User: The target, a colicin immunity protein from Bacteroidota, presents a site crowded with carboxylates and broken by aromatic rings. How can a helical minibinder satisfy both kinds of chemistry?

Target: MKSNIEIVELLKSILEKGYPSREKLIKDFQDEVWNDDSIQDEVLNEILSELAYDLDFYEPNKEWRKEDQSYYGDDRLEEVIKKAIRKLQEQSLQ

Starting binder: SIRRAARKLRYRLRTAGVLREALAEREANGRSIERVRERLADAEERIEEDFEELMELIEEEAQ

Modelled complex:
Amino acid sequence: MKSNIEIVELLKSILEKGYPSREKLIKDFQDEVWNDDSIQDEVLNEILSELAYDLDFYEPNKEWRKEDQSYYGDDRLEEVIKKAIRKLQEQSLQ
Amino acid sequence: SIRRAARKLRYRLRTAGVLREALAEREANGRSIERVRERLADAEERIEEDFEELMELIEEEAQ
């Protein structure tokens, strides 16, 4: 079972500069979220699924973003990830 | 599991919904739609694949 600590460390790794490794870490995270049956906490599953969904709209190529306002770049990605980390830490406060 | 496959499909449908709204907005403003149309086609393909996965899991459970 993945712990909130392990998930937070993965998300922190995405925040580190490392193009294209940032995109690979995102893909790995999404694949785990969509394929992992080990998490039984449905609130946690929804938090992770919402994040995995939102990460589909990360597009580091500025020219490709100009054609579709739904997509975002590195600044918004960092906000999205930091918000997800806060939410996971709040979920684990007991 | 059926629950996870259903959750995945639900979010894939949301992706397509966002792209359909983006397509409609760009058409209404006379802007290029080629990138959004391509992304929407990809999203629709993922929906078809994930729907088939879900139905296969349901059929396996029914046996």

Reply: Carboxylates need polar partners to replace displaced water, while rings offer surfaces for packing. All structures and binding effects here are computed predictions, not laboratory measurements. Each candidate is compared with the template, the best design so far, and its edits carry forward only if it becomes the new template.

User: Binder T15 rests on target F57, while R39 pairs with target D68 and touches Y71. What do T15M and R39Y do?

Reply: Together they are predicted to impair binding severely. M15 spreads across target Y53, D56 and F57, and Y39 trades the salt bridge for a hydrogen bond to target E59. Lost charge may matter, though neither edit is isolated here.

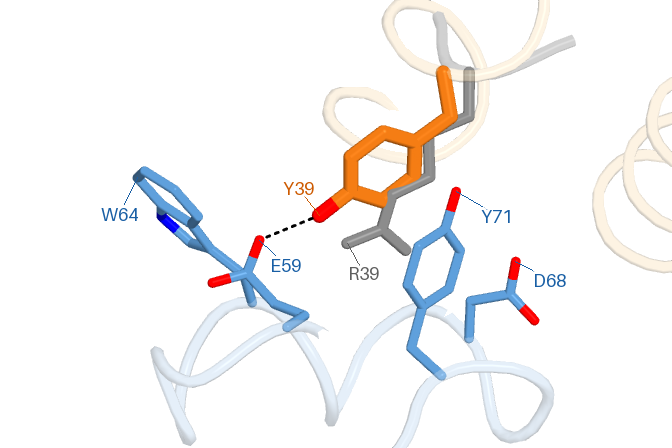
R39Y beside target E59, D68 and Y71, with the old side chain gray, the new orange and target residues blue. These views use one predicted model apiece and draw its polar contacts as dashes; the discussion ignores those that don't recur across predictions.

User: What about I33A with R35H? I33 has no stable partner; R35 lies against target W64 and pairs with E67.

Reply: Predicted binding is essentially unchanged. A33 grazes target E67, while H35 hydrogen-bonds to target W64 and, through its backbone, E67, perhaps offsetting the lost salt bridge.

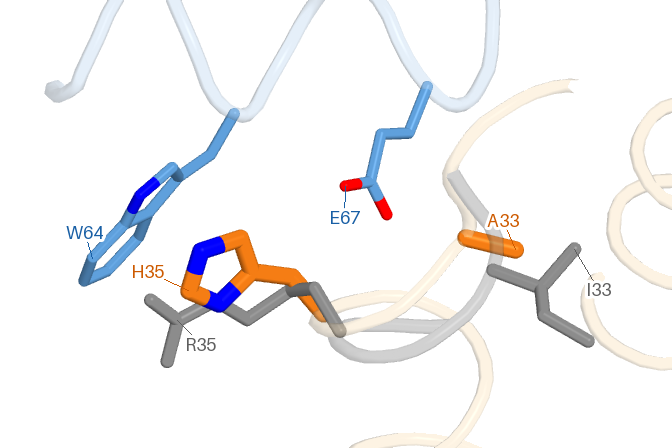
R35H and I33A near target W64 and E67, with the old binder overlaid on the new pose.

User: E25 makes no lasting target contact. How does E25R fare?

Reply: It is expected to hurt. R25 forms a salt bridge with target D68, but binder V36 and R39 lose their contacts there, suggesting competition for one carboxylate.

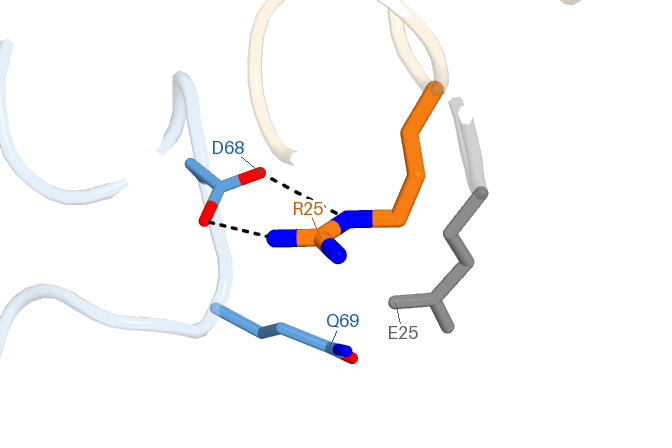
E25R near target D68 and Q69.

User: And R10K with S32Y? R10 pairs with target E46, and loop residue S32 brushes target E67.

Reply: This candidate is expected to hurt considerably. K10 keeps the salt bridge, and Y32 nestles among target W64, E67, D68 and Y71. Binder R12, T15 and V36 lose contacts, so accommodating the ring may disturb other packing, though either edit could be responsible.

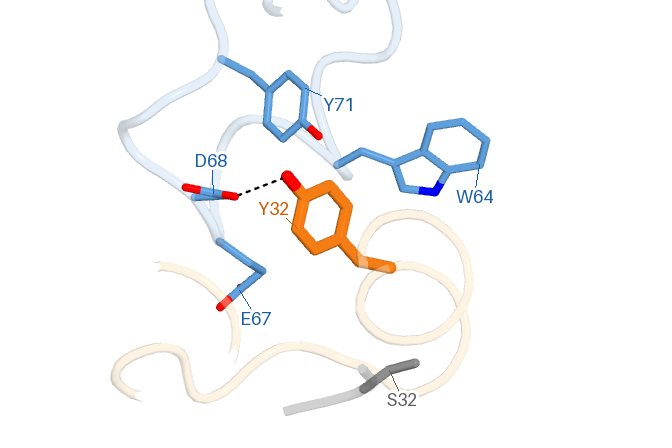
S32Y among target W64, E67, D68 and Y71, with the old binder overlaid on the new pose.

User: Y11 sits among target W34, S49, E50 and Y53, hydrogen-bonding to E46 and E50. A22 skims target D68 and S70. What follows from Y11R and A22V?

Reply: They are predicted to impair binding greatly. No reliable bound arrangement emerges, so the new contacts are unknown. Losing tyrosine's combination of ring and hydroxyl is a plausible cause, but A22V may contribute.

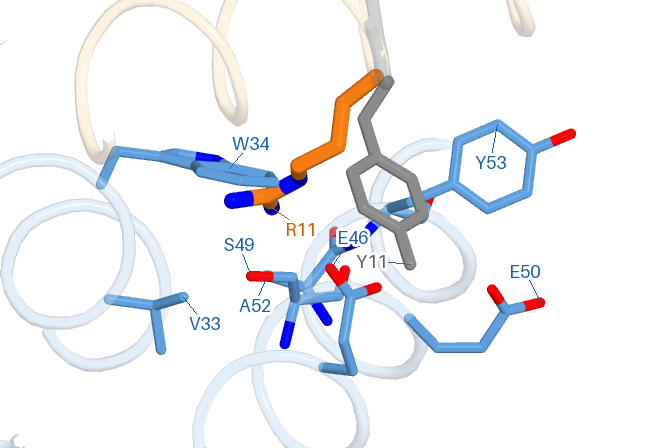
Y11R overlaid on the template's pose, near target W34, E46, E50 and Y53.

User: Suppose R35H comes with V36T. R35 contacts target W64 and E67, and V36 leans on target D68.

Reply: The pair is predicted to improve binding, and this candidate becomes the template. H35 hydrogen-bonds to target E59, T36 to target E67 and Y71, and binder L19 and A22 gain packing. Since R35H was neutral alongside I33A, threonine's hydroxyl may be the useful addition, satisfying a polar loop with little change in size.

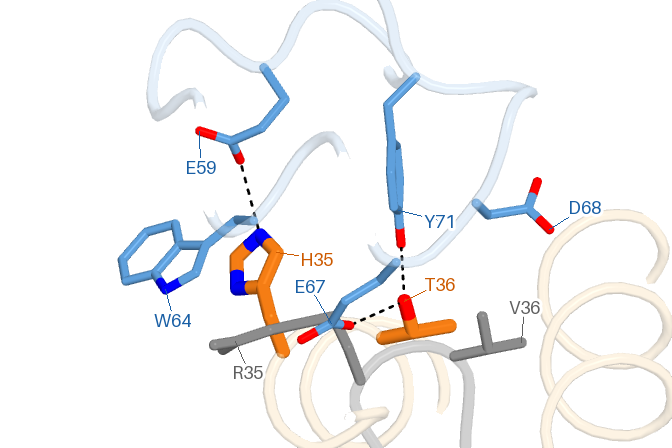
R35H and V36T with target E59, W64, E67 and Y71.

User: R14 pairs with target E50 and lies along Y53; R26 touches target E67. What of R14M with R26F?

Reply: These edits are expected to hurt. M14 retains only target Y53, F26 finds no steady partner, and binder Y11 loses its bond to target E50. Removing two positive charges probably suits this acidic surface poorly.

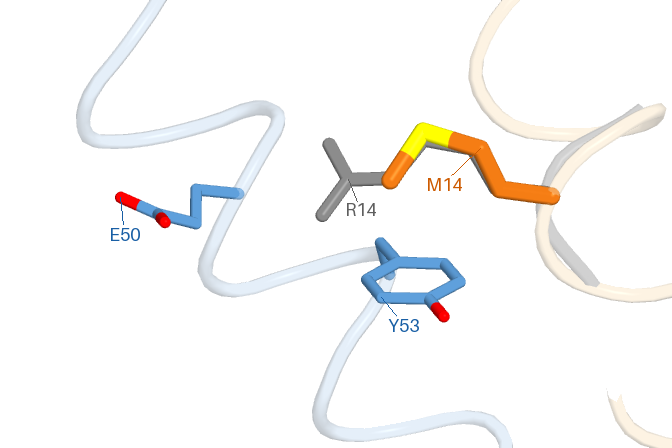
R14M beside target E50 and Y53.

User: R39 now hydrogen-bonds to the backbone of target D56 and rests on Y71. What does R39Y do alone?

Reply: It is predicted to impair binding sharply. Y39 still touches target Y71 and bonds to E59, but a neutral ring apparently cannot replace arginine's charge and backbone bond.

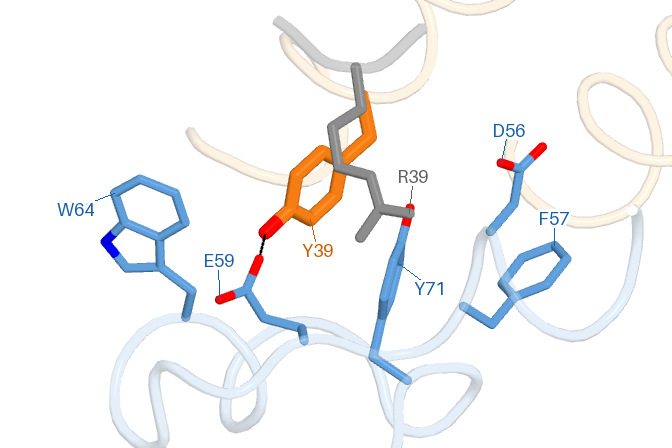
R39Y with target D56, E59 and Y71.

User: Binder E34, at the start of the second helix, only grazes target E67. How about E34V?

Reply: The edit is expected to hurt. V34 makes the same faint contact, while binder T15 and A22 lose theirs. The effect seems indirect, perhaps because branched valine fits this helix start poorly.

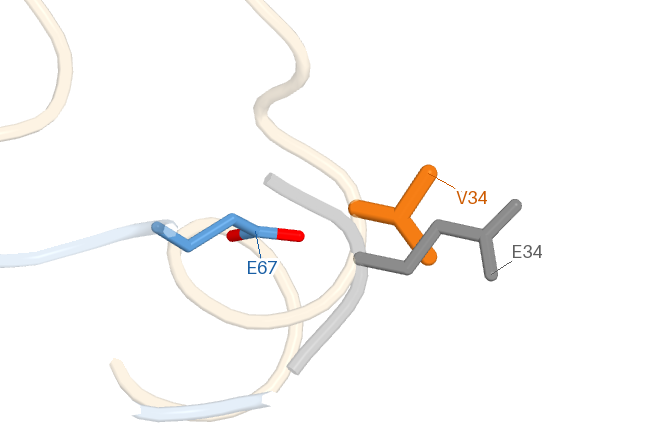
E34V near target E67.

User: R14E reverses the charge that meets target E50 and Y53. What happens?

Reply: The reversal is predicted to impair binding. E14 stays against target Y53, but both the salt bridge and binder Y11's bond to target E50 disappear. Methionine showed the same losses, suggesting that packing alone is insufficient here.

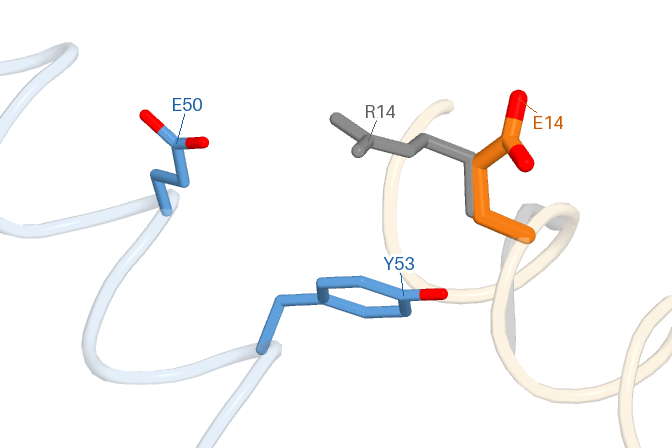
R14E beside target E50 and Y53.

User: In this template, R12 scarcely reaches target W34 and D56. What about R12H?

Reply: It is expected to help, and H12 joins the template. Histidine packs against target W34 and hydrogen-bonds to it, while binder R46 regains a salt bridge with target D56. The compact polar ring probably fits beside tryptophan better than a long, mobile arginine.

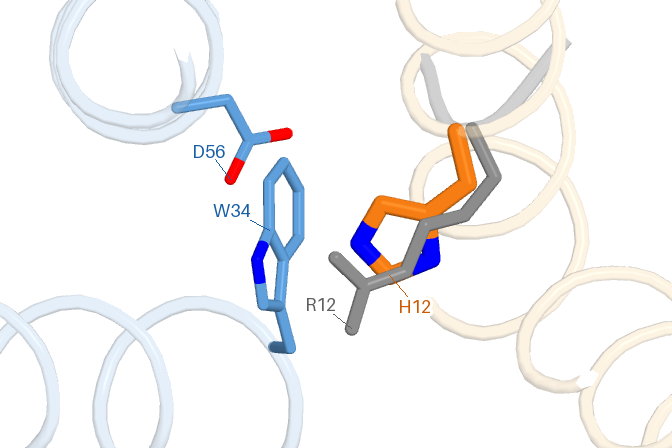
R12H with target W34 and D56.

User: R26 hydrogen-bonds to the backbone of target E67. And R26P?

Reply: This is predicted to impair binding severely. P26 has no stable contact, the binder shifts, and distant S1 and R4 lose bonds to target D37 and W34. Proline lacks a backbone NH and likely distorts the first helix.

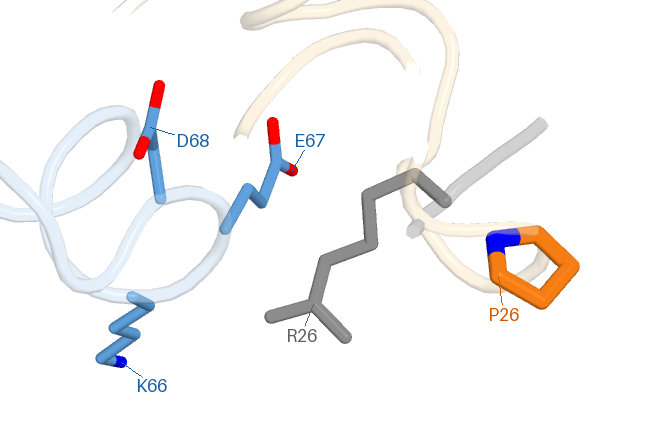
R26P near target K66, E67 and D68.

User: R7 pairs with target E42, touches N45 and hydrogen-bonds to S49. How does R7D fare?

Reply: It is expected to hurt. D7 holds none of those partners, and binder R4 rearranges its hydrogen bonds. Aspartate is probably too short and is likely repelled by nearby glutamates.

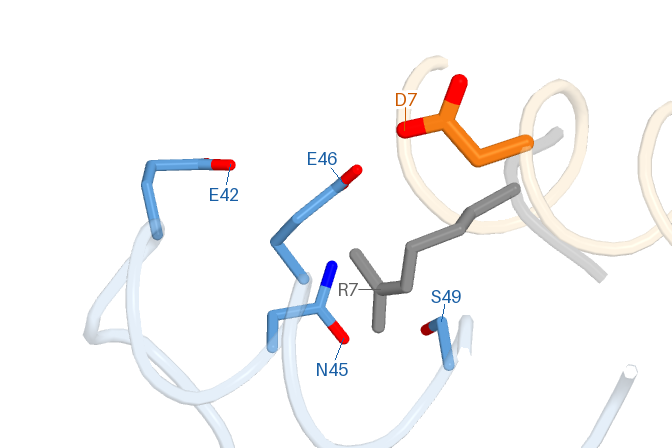
R7D with target E42, N45, E46 and S49.

User: R3 rests against target E42. Does R3K matter?

Reply: Binding is predicted to stay about level, so the template stands. K3 only brushes target E42, but retaining positive charge may suffice near the binder's tip.

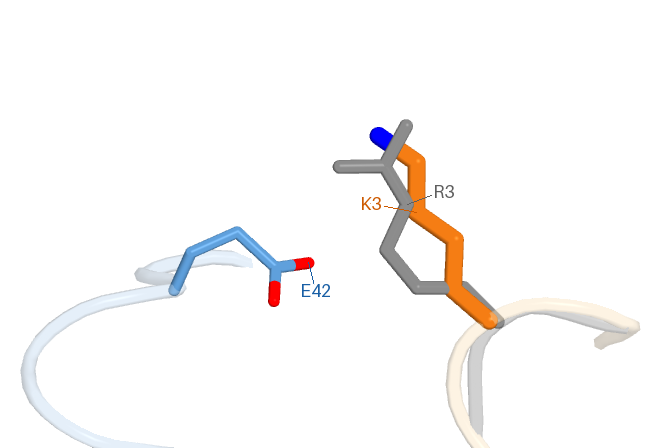
R3K beside target E42.

User: K8 lies on target W34 and hydrogen-bonds to N35. What does K8F bring?

Reply: It is expected to hurt badly. F8 still covers target W34 but cannot bond to N35, and binder H12 loses its hydrogen bond to that tryptophan. The rigid ring may disrupt this small polar network.

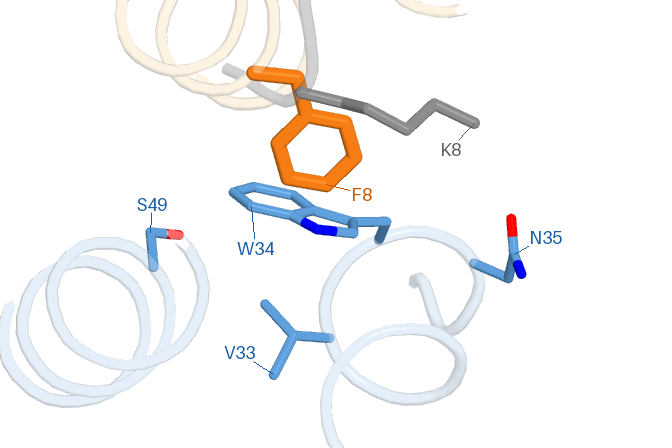
K8F near target W34 and N35.

User: What about R7K, at the arginine that reaches target E42, N45 and S49?

Reply: Little change in binding is expected, and R7 stays. K7 only skims target N45, E46 and S49. Set beside R7D, this suggests that charge matters more here than the exact contacts.

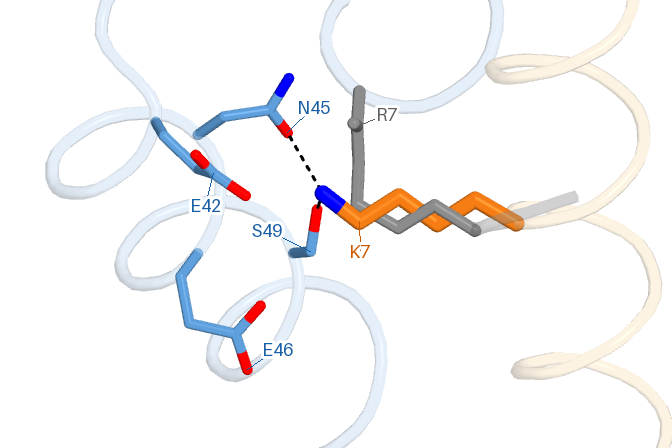
R7K with target E42, N45, E46 and S49.

User: H35 contacts target E59, W64 and E67. R39 now pairs with target E59, touches Y71 and bonds to the D56 and Y58 backbones. What do H35V and R39A do?

Reply: They are predicted to impair binding drastically, leaving no trustworthy placement for the binder. Neither new side chain can hydrogen-bond, which probably releases the target loop, although their separate costs are unknown.

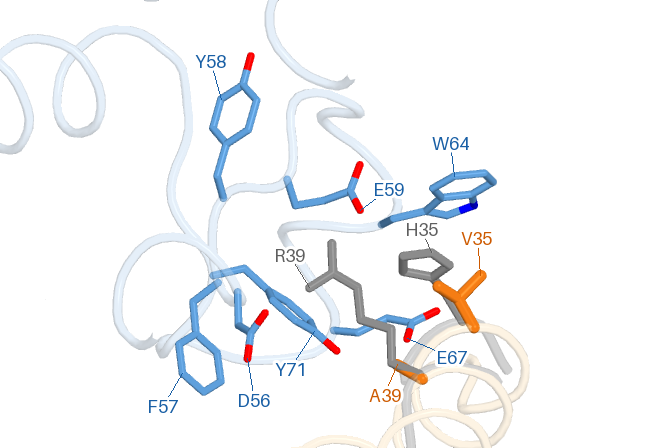
H35V and R39A overlaid on the template's pose, near target D56, E59, W64 and Y71.

User: And R7K with K8N, where R7 meets target E42, N45 and S49, and K8 meets target W34 and N35?

Reply: The combination is expected to hurt. K7 bonds to target S49 and N8 to the backbone of target W34, but binder H12 loses its hydrogen bond, as with K8F. Because R7K alone was neutral, shortening and neutralizing K8 is the likelier cause.

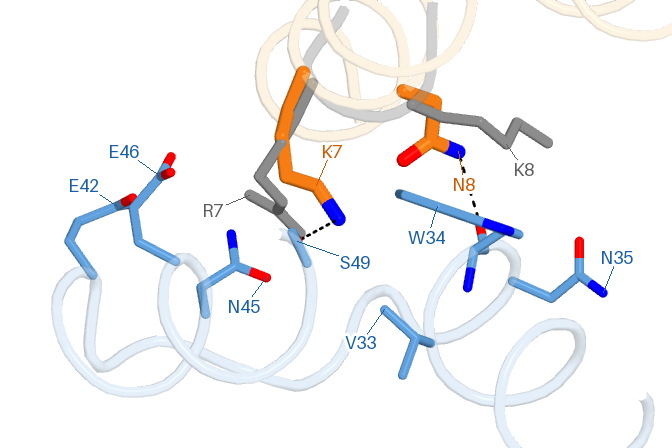
R7K and K8N near target W34, N35, E42 and S49.

User: Binder E34 still just brushes target E67. What does E34P do?

Reply: It is predicted to improve binding and enters the template. P34 itself hardly touches the target, but neighboring H35 moves its hydrogen bond from target E59 to W64 and packs against E67. Proline often suits a helix's first turn, so it may steady the backbone in a way valine cannot.

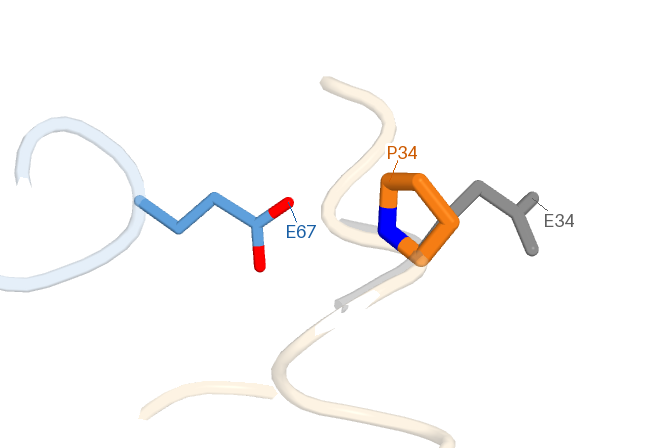
E34P near target E67.

User: Which design comes out best overall?

Reply: The one carrying R12H, E34P, R35H and V36T, which together are predicted to improve binding greatly over the start.

Final binder: SIRRAARKLRYHLRTAGVLREALAEREANGRSIPHTRERLADAEERIEEDFEELMELIEEEAQ

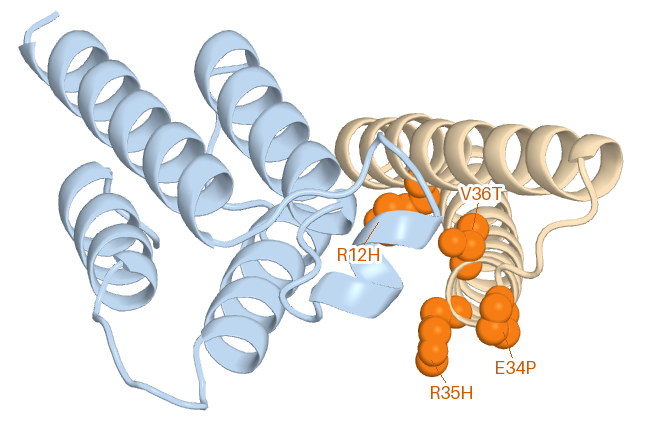
The final complex, target pale blue and binder pale orange, with edited side chains as orange spheres.

User: What does this target want from a binder?

Reply: Along the first helix, the predictions favor positive side chains at binder positions 3, 7, 10 and 14, facing target E42, E46 and E50, with lysine tolerated at 3 or 7. Around target W34, they favor residues that both pack and hydrogen-bond: binder K8, Y11 and H12. On the second helix, they favor proline at 34, compact polar H35 and T36 against target W64, E67 and Y71, and arginine at 39.

They disfavor acids at binder positions 7 and 14, phenylalanine at 8, tyrosine at 39, valine at 34 and proline at 26. Even added positive charge can be unfavorable, as at 25, where it appears to compete for a carboxylate that already has a partner.